# Fitting a nanobody to an AraC/XylS-type helix-turn-helix domain

How does a binder cover greasy side chains without stranding the charges and backbone groups between them? This site, on an AraC/XylS-type helix-turn-helix protein from Paenibacillus, mixes leucines and prolines with basic residues and loops. Every structure and binding outcome here is a computer prediction, not a measurement.

Target: MIDLRRKKASHQLKNAHEQITSNVRTYIQEHLAEGISLQMIADHVGLHPVYLSKVYKTVTRETIGDYLYSLRMKRASYLLLNSDLKIADVSKELGFLAPPHFIKIFKKHFGCTPQEFRTR

Starting nanobody: QVQLQESGGGLVQAGGSLRLSCAASGRGFIILMMGWFRQAPGTEREFVAAIEWDDGSTYYADSVKGRFTISIDKAKNTVYLQMNSLKPEDTAVYYCAAEVADRDSLYGLYWGQGTQVTVSS

The two are predicted to dock like this:
């Protein structure tokens, strides 16, 4: 009886933590263009920011910032190849503060500018 | 976690100058970039200027180049926007924005509440 209670409680906690990380990723995906902060995500999932960061890294083995970076680069490449959006508008869709900063980060990641990437 | 407080807005005659300030406060963050956006009634919020915190690289919208200068005081976690040769078209609410990082969790974009700038002809 006690052993079954501990097993059920442990399973429920693991499921809750996995659901939290899934909700974090969904929130980021849905609000990317608006800009995202740790506090906004924490408010959305109902957790303290420090605890959220710990849970996310424990479950996923990466930071929320690592996910955000990879998502931005993946979506950048998709938008460049599958739309006619201007580079500044691509930057805006990804939530970058300044379009020239997006170009700098993109070039560092892919080895070429967004415009060069699009014409390849 | 990060709070941004703008100041320095107001009413000014065309051709005049204003200096906006924005101080970042809070704990557990590293500033990557700060900047300014503006929004006039019935329009979308538009980029004005930004500055990289580390190396001081600056970026300006074409509409403000040569008239506006962005600068920082790292000791005060404060960004400034010196606005010269103001035109009625510069009338807007000006928003401070900051990109910040936390080594353990999050890159984030934070916004101030805005300060009104009105340029009369």

Numbering runs sequentially along each chain, not by an antibody scheme. Each step alters the best design so far, and residues belong to the binder unless assigned to the target.

## Step 1: p.Leu106Arg

Problem: Leu106, in CDR3, rests against target Ser37, Leu38 and Ile64. Is predicted binding with arginine tighter, looser or the same?

Solution: Looser, so leucine stays. No reliable pose emerges, perhaps because this largely greasy patch offers a charge little compensation for losing water.

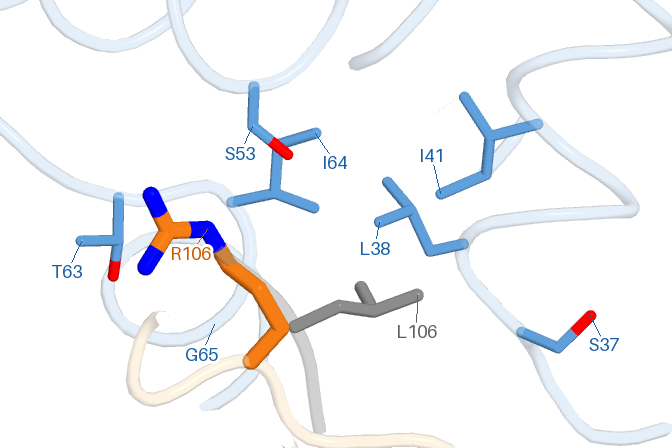
p.Leu106Arg near target Ser37, Leu38 and Ile64, with the old side chain gray, the new one orange and target residues blue. Each close-up shows one of several predicted models, with close polar atoms joined by dashes; only those that persist from model to model count as bonds in the text.

## Step 2: p.Leu109Lys

Problem: Leu109, in CDR3, lies against target Leu97. Is the lysine variant expected to bind worse?

Solution: No, better, and it is kept. Lysine retains that contact, adds target Gly95 and hydrogen-bonds to the backbone of target Ala33. Its long stem and polar tip seem to outweigh losing the Asp55 salt bridge to target Lys104 and the Tyr107 hydrogen bond to target Arg72.

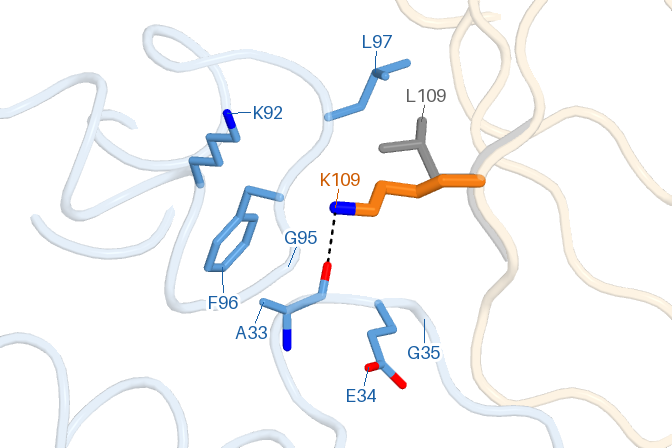
p.Leu109Lys near target Ala33, Gly95 and Leu97, with the old binder laid onto the new pose.

## Step 3: p.Ser105Thr/p.Leu106Gly

Problem: In CDR3, Ser105 has no lasting contact, while Leu106 now meets target Ile36, Ile64 and Leu68. Is this pair harmful or helpful?

Solution: Very harmful, the prediction suggests, and it is dropped. No dependable pose remains. Glycine removes a hydrophobic side chain and may loosen the loop, but threonine could share the blame.

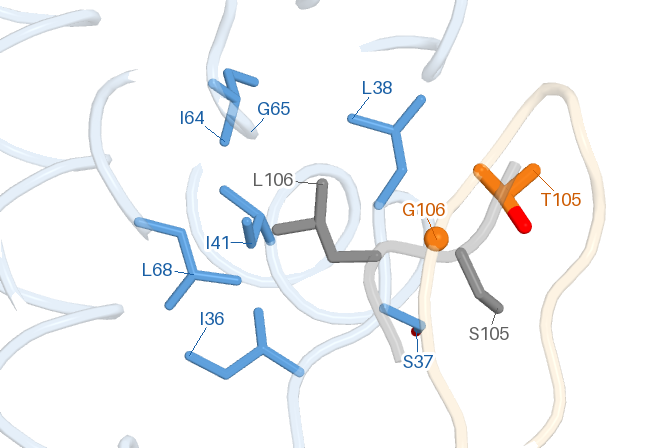
p.Ser105Thr/p.Leu106Gly laid onto the earlier pose, near target Ile36, Ile64 and Leu68.

## Step 4: p.Tyr107Ser/p.Lys109Leu

Problem: Tyr107, in CDR3, covers target Gly35, Ile36, Leu68, Arg72 and Gly95, and hydrogen-bonds to the target backbone at Leu32 and Ile36. Lys109 holds its step 2 contacts. Gain, loss or wash?

Solution: A predicted loss, so neither stays. Serine only grazes target Leu68, and leucine keeps just target Leu97. Undoing step 2 probably hurts, and losing the ring may too.

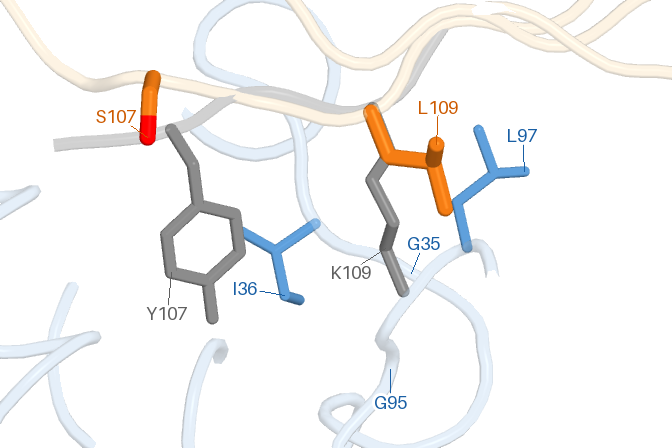
p.Tyr107Ser/p.Lys109Leu near target Gly35, Ile36, Gly95 and Leu97, with the old binder laid onto the new pose.

## Step 5: p.Asp104Leu/p.Leu106Tyr

Problem: Asp104, in CDR3, touches target Leu38, and Leu106 meets target Ile36, Ile64 and Leu68. Is this pair likely to reinforce the interaction?

Solution: No, it likely undermines it, and is discarded. The pose becomes uncertain. Removing a carboxylate or pushing a hydroxyl into a greasy patch could each be responsible.

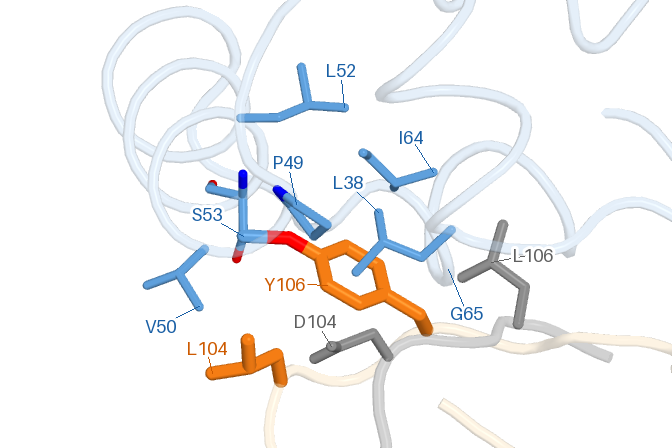
p.Asp104Leu/p.Leu106Tyr near target Leu38, Ser53 and Ile64.

## Step 6: p.Tyr59Gln/p.Lys109Glu

Problem: Tyr59, in CDR2, leans on target Pro100, and Lys109 reaches target Ala33, Gly95 and Leu97. Stronger binder, weaker binder or no change?

Solution: A far weaker predicted binder, with no trustworthy pose, so both are dropped. Glutamate cannot donate lysine's hydrogen bond, a plausible cause, although glutamine's share is unknown.

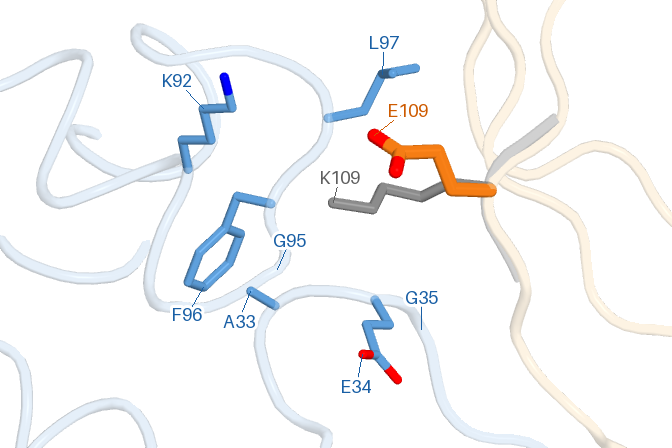
p.Lys109Glu near target Ala33, Gly95 and Leu97, with the variant laid onto the earlier pose.

## Step 7: p.Met33Asp

Problem: Met33, in CDR1, contacts target Leu97 and His101. What is the verdict on aspartate: tighter, looser or the same?

Solution: Tighter in the model, and it is kept. Aspartate sits against target His101 and hydrogen-bonds to its backbone. The shorter side chain may let the surfaces approach, since Leu32 gains target His101, and Ala50 and Glu52 gain target Pro100. Lys109 gives up target Ala33 and Gly95.

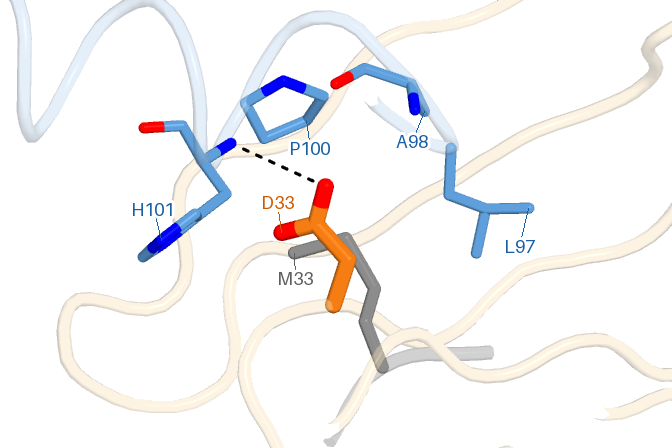
p.Met33Asp near target Leu97, Pro100 and His101.

## Step 8: p.Tyr59Asn

Problem: Tyr59 now spans target Ala88, Pro99 and Pro100. Is the asparagine variant expected to bind worse?

Solution: No, about equally, and tyrosine stays. Asparagine still touches both prolines, suggesting that the ring is dispensable here.

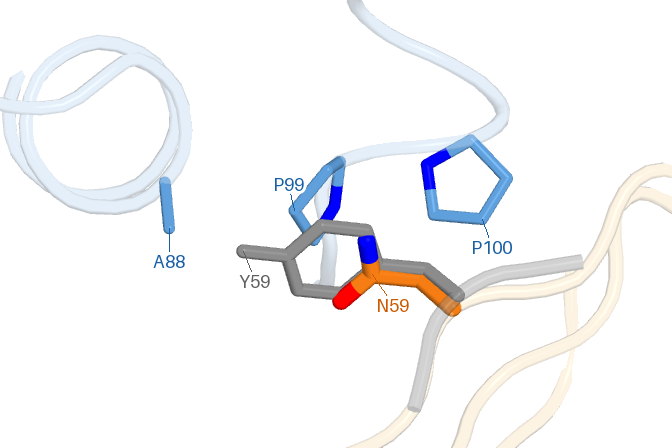
p.Tyr59Asn near target Ala88, Pro99 and Pro100.

## Step 9: p.Leu106Phe

Problem: Leu106 now sits on target Leu38 and Ile64. Does phenylalanine harm or help predicted binding?

Solution: Neither, apparently, so leucine stays. The ring adds target Ser37 and Ile41, but Asp33 loses its hydrogen bond and Trp111 leaves target Leu97. The patch seems to accept a larger nonpolar group without net reward.

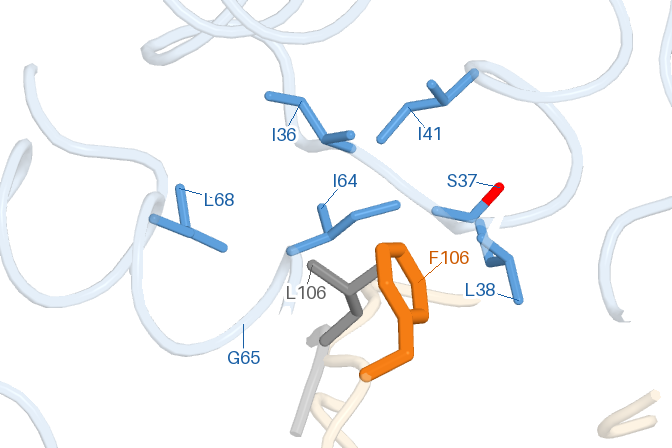
p.Leu106Phe near target Ser37, Leu38, Ile41 and Ile64.

## Step 10: p.Leu32Gly

Problem: Leu32, in CDR1, rests on target His101. A quick check on glycine: gain, loss or wash?

Solution: A computed loss, so leucine stays. Glycine makes no stable contact, and both Asp33 and Glu52 lose their hydrogen bonds to target His101. Leucine may help hold those neighbors in place.

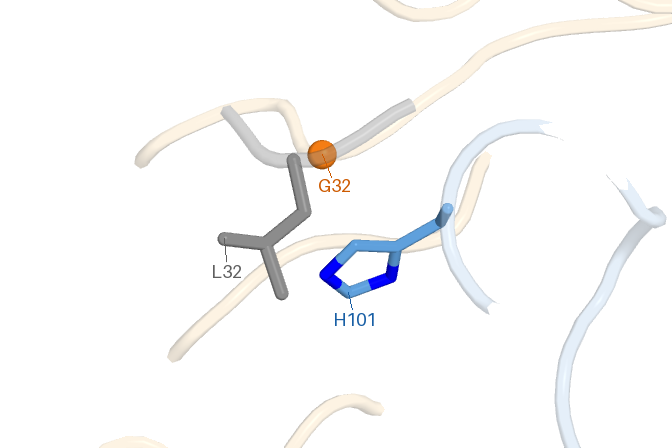
p.Leu32Gly beside target His101.

## Step 11: p.Ser57Asp

Problem: Ser57, in CDR2, just brushes target Pro100. Is aspartate likely to reinforce the interaction?

Solution: No, it likely undermines it severely, and is dropped. No convincing pose survives. So slight a contact does not explain this, though repulsion from Glu52, Asp54 and Asp55 might distort the loop.

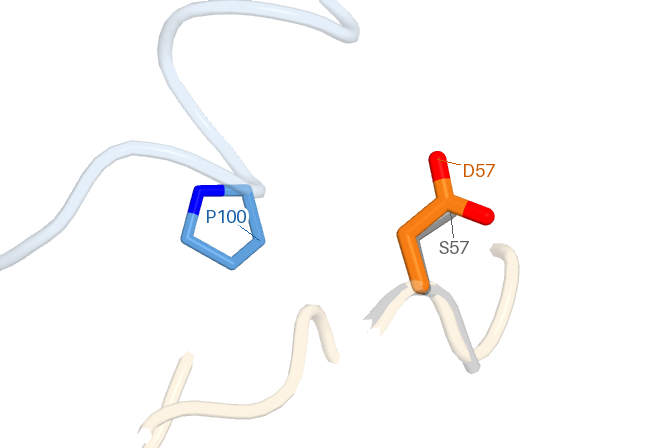
p.Ser57Asp laid onto the earlier pose, beside target Pro100.

## Step 12: p.Tyr107Phe

Problem: Tyr107 now lies against target Leu68 and Arg72. Which bin does phenylalanine belong in: stronger, weaker or unchanged?

Solution: Stronger, as predicted, and it is kept. The ring meets target Gly65 and Leu68, while Lys109 gains a backbone-to-backbone hydrogen bond with target Ile36 and Asp33 loses its bond to target His101. The hydroxyl had no steady target partner by this stage, so removing it may make burial cheaper.

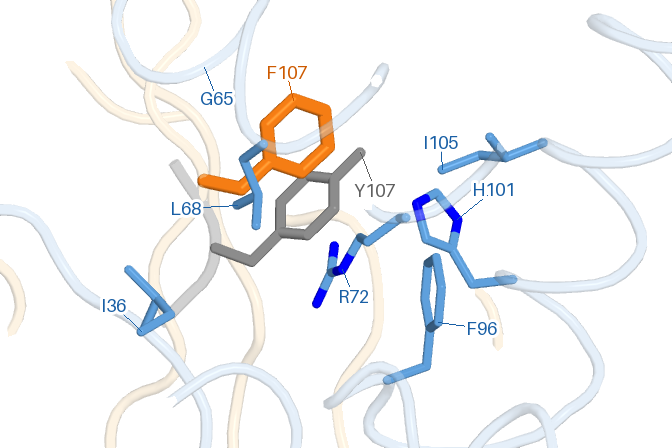
p.Tyr107Phe near target Gly65, Leu68, Arg72 and His101.

## Step 13: p.Glu52Tyr

Problem: Glu52, in CDR2, touches target Pro100, hydrogen-bonds to target His101 and forms a salt bridge with target Lys104. Does tyrosine make binding tighter, looser or the same?

Solution: Looser in the model, so glutamate stays. Tyrosine contacts all three residues but makes neither polar bond. Asp55 picks up a bridge to target Lys104, while Phe107 leaves target Leu68. With this CDR3, the trade apparently does not pay.

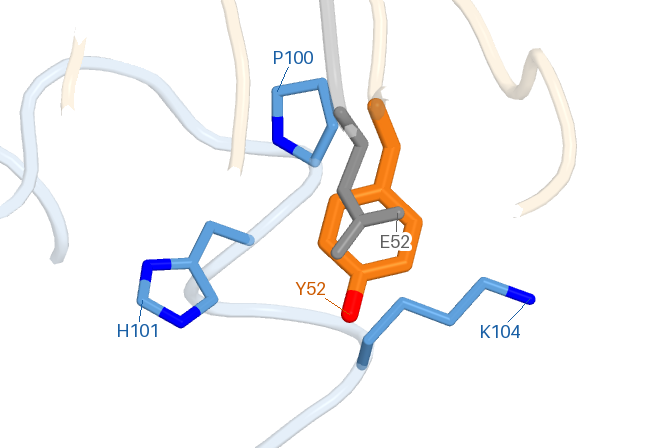
p.Glu52Tyr near target Pro100, His101 and Lys104.

## Step 14: p.Glu52Tyr/p.Gly108Asn

Problem: Glu52 holds the same contacts, and Gly108, in CDR3, skims target Ile36 and Ser37. Is this double variant expected to bind worse?

Solution: No, better, and both are kept. Tyrosine again covers target Pro100, His101 and Lys104, and Asp33 regains its backbone bond to target His101. Framework Phe47 and Ala50 settle onto target Pro99 and Pro100, respectively.

Comparison with step 13 shows that Asn108 makes the difference when Tyr52 is present, though it is never tested alone. It only grazes target Ser37, so it may work by shaping the loop.

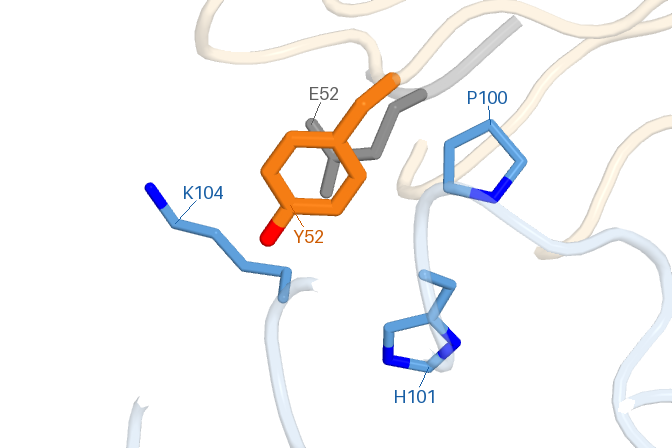
p.Glu52Tyr in the double variant, near target Pro100, His101 and Lys104.

## Step 15: p.Asp104Asn

Problem: Asp104 now hydrogen-bonds to target Ser53 and rests on target Thr63, while its backbone bonds to target Thr63 and Gly65. Is asparagine harmful or helpful?

Solution: Harmful to predicted binding, so aspartate stays. Asparagine makes only glancing contacts with target Leu38, Ser53 and Gly65, and Arg103 and Leu106 lose contacts too. The shape is nearly identical, which suggests that the charged hydrogen-bond acceptor matters.

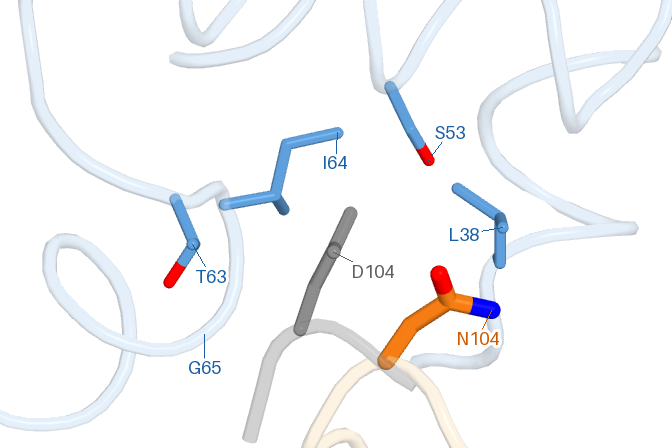
p.Asp104Asn near target Ser53, Thr63 and Gly65.

## Step 16: p.Asp104Gln

Problem: Asp104 holds the same network with target Ser53, Thr63 and Gly65. Is glutamine a gain, loss or wash?

Solution: A predicted loss, and aspartate stays. Glutamine touches target Ser53 without hydrogen-bonding, and framework Asp62 loses its salt bridge to target Lys86. Extra reach does not seem to replace the carboxylate.

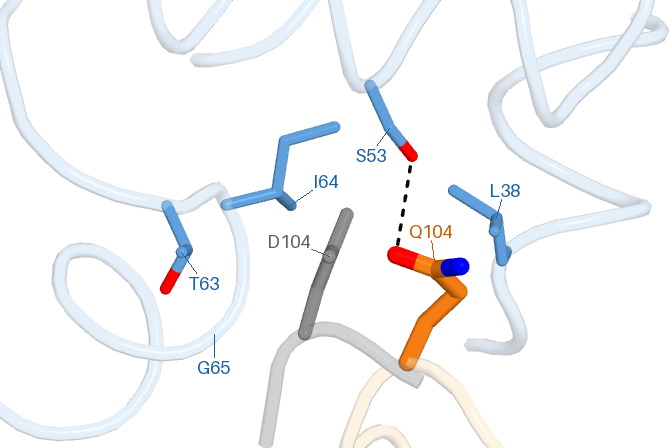
p.Asp104Gln near target Ser53, Thr63 and Gly65.

## What this target wants

The best design overall comes from step 14 and carries p.Met33Asp/p.Glu52Tyr/p.Tyr107Phe/p.Gly108Asn/p.Leu109Lys. It is predicted to bind far better than the start, with a confidently modelled interface.

Final nanobody: QVQLQESGGGLVQAGGSLRLSCAASGRGFIILDMGWFRQAPGTEREFVAAIYWDDGSTYYADSVKGRFTISIDKAKNTVYLQMNSLKPEDTAVYYCAAEVADRDSLFNKYWGQGTQVTVSS

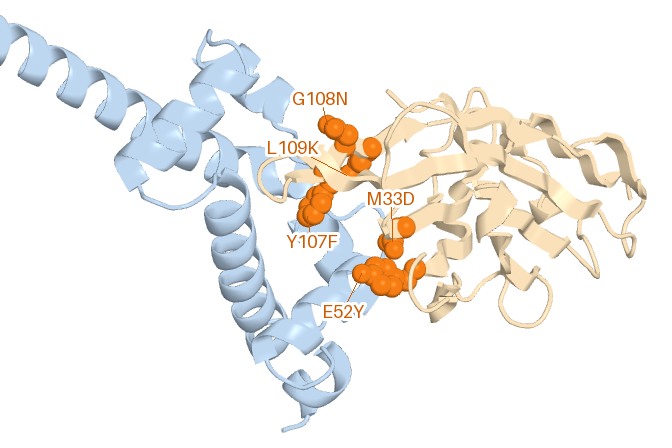
The final complex, with the target pale blue, the binder pale orange and side chains that differ from the start as orange spheres.

The predictions favor a grip on two regions. Around target Leu38, Ser53 and Thr63 to Gly65, they favor aspartate at binder position 104 for hydrogen bonding, and nonpolar leucine or phenylalanine at 106.

Along target Gly95 to Lys104, they favor Asp33 for the backbone of target His101, a hydroxyl-free ring at 107, which ends up against that histidine, and Lys109, which covers target Leu97 and bonds to the backbone of target Gly95. Tyr52 is favored when accompanied by Asn108. Phe37, Glu99 and Trp111 also surround target Leu97, and Asp55 and Asp62 pair with target lysines, although none of these is varied. Position 59 tolerates a smaller side chain.

The predictions argue against arginine at 106, neutral amides at 104, glycine at 32 and aspartate at 57. Glycine or tyrosine at 106, serine at 107 and glutamate at 109 are also suspect, but appear only in paired substitutions.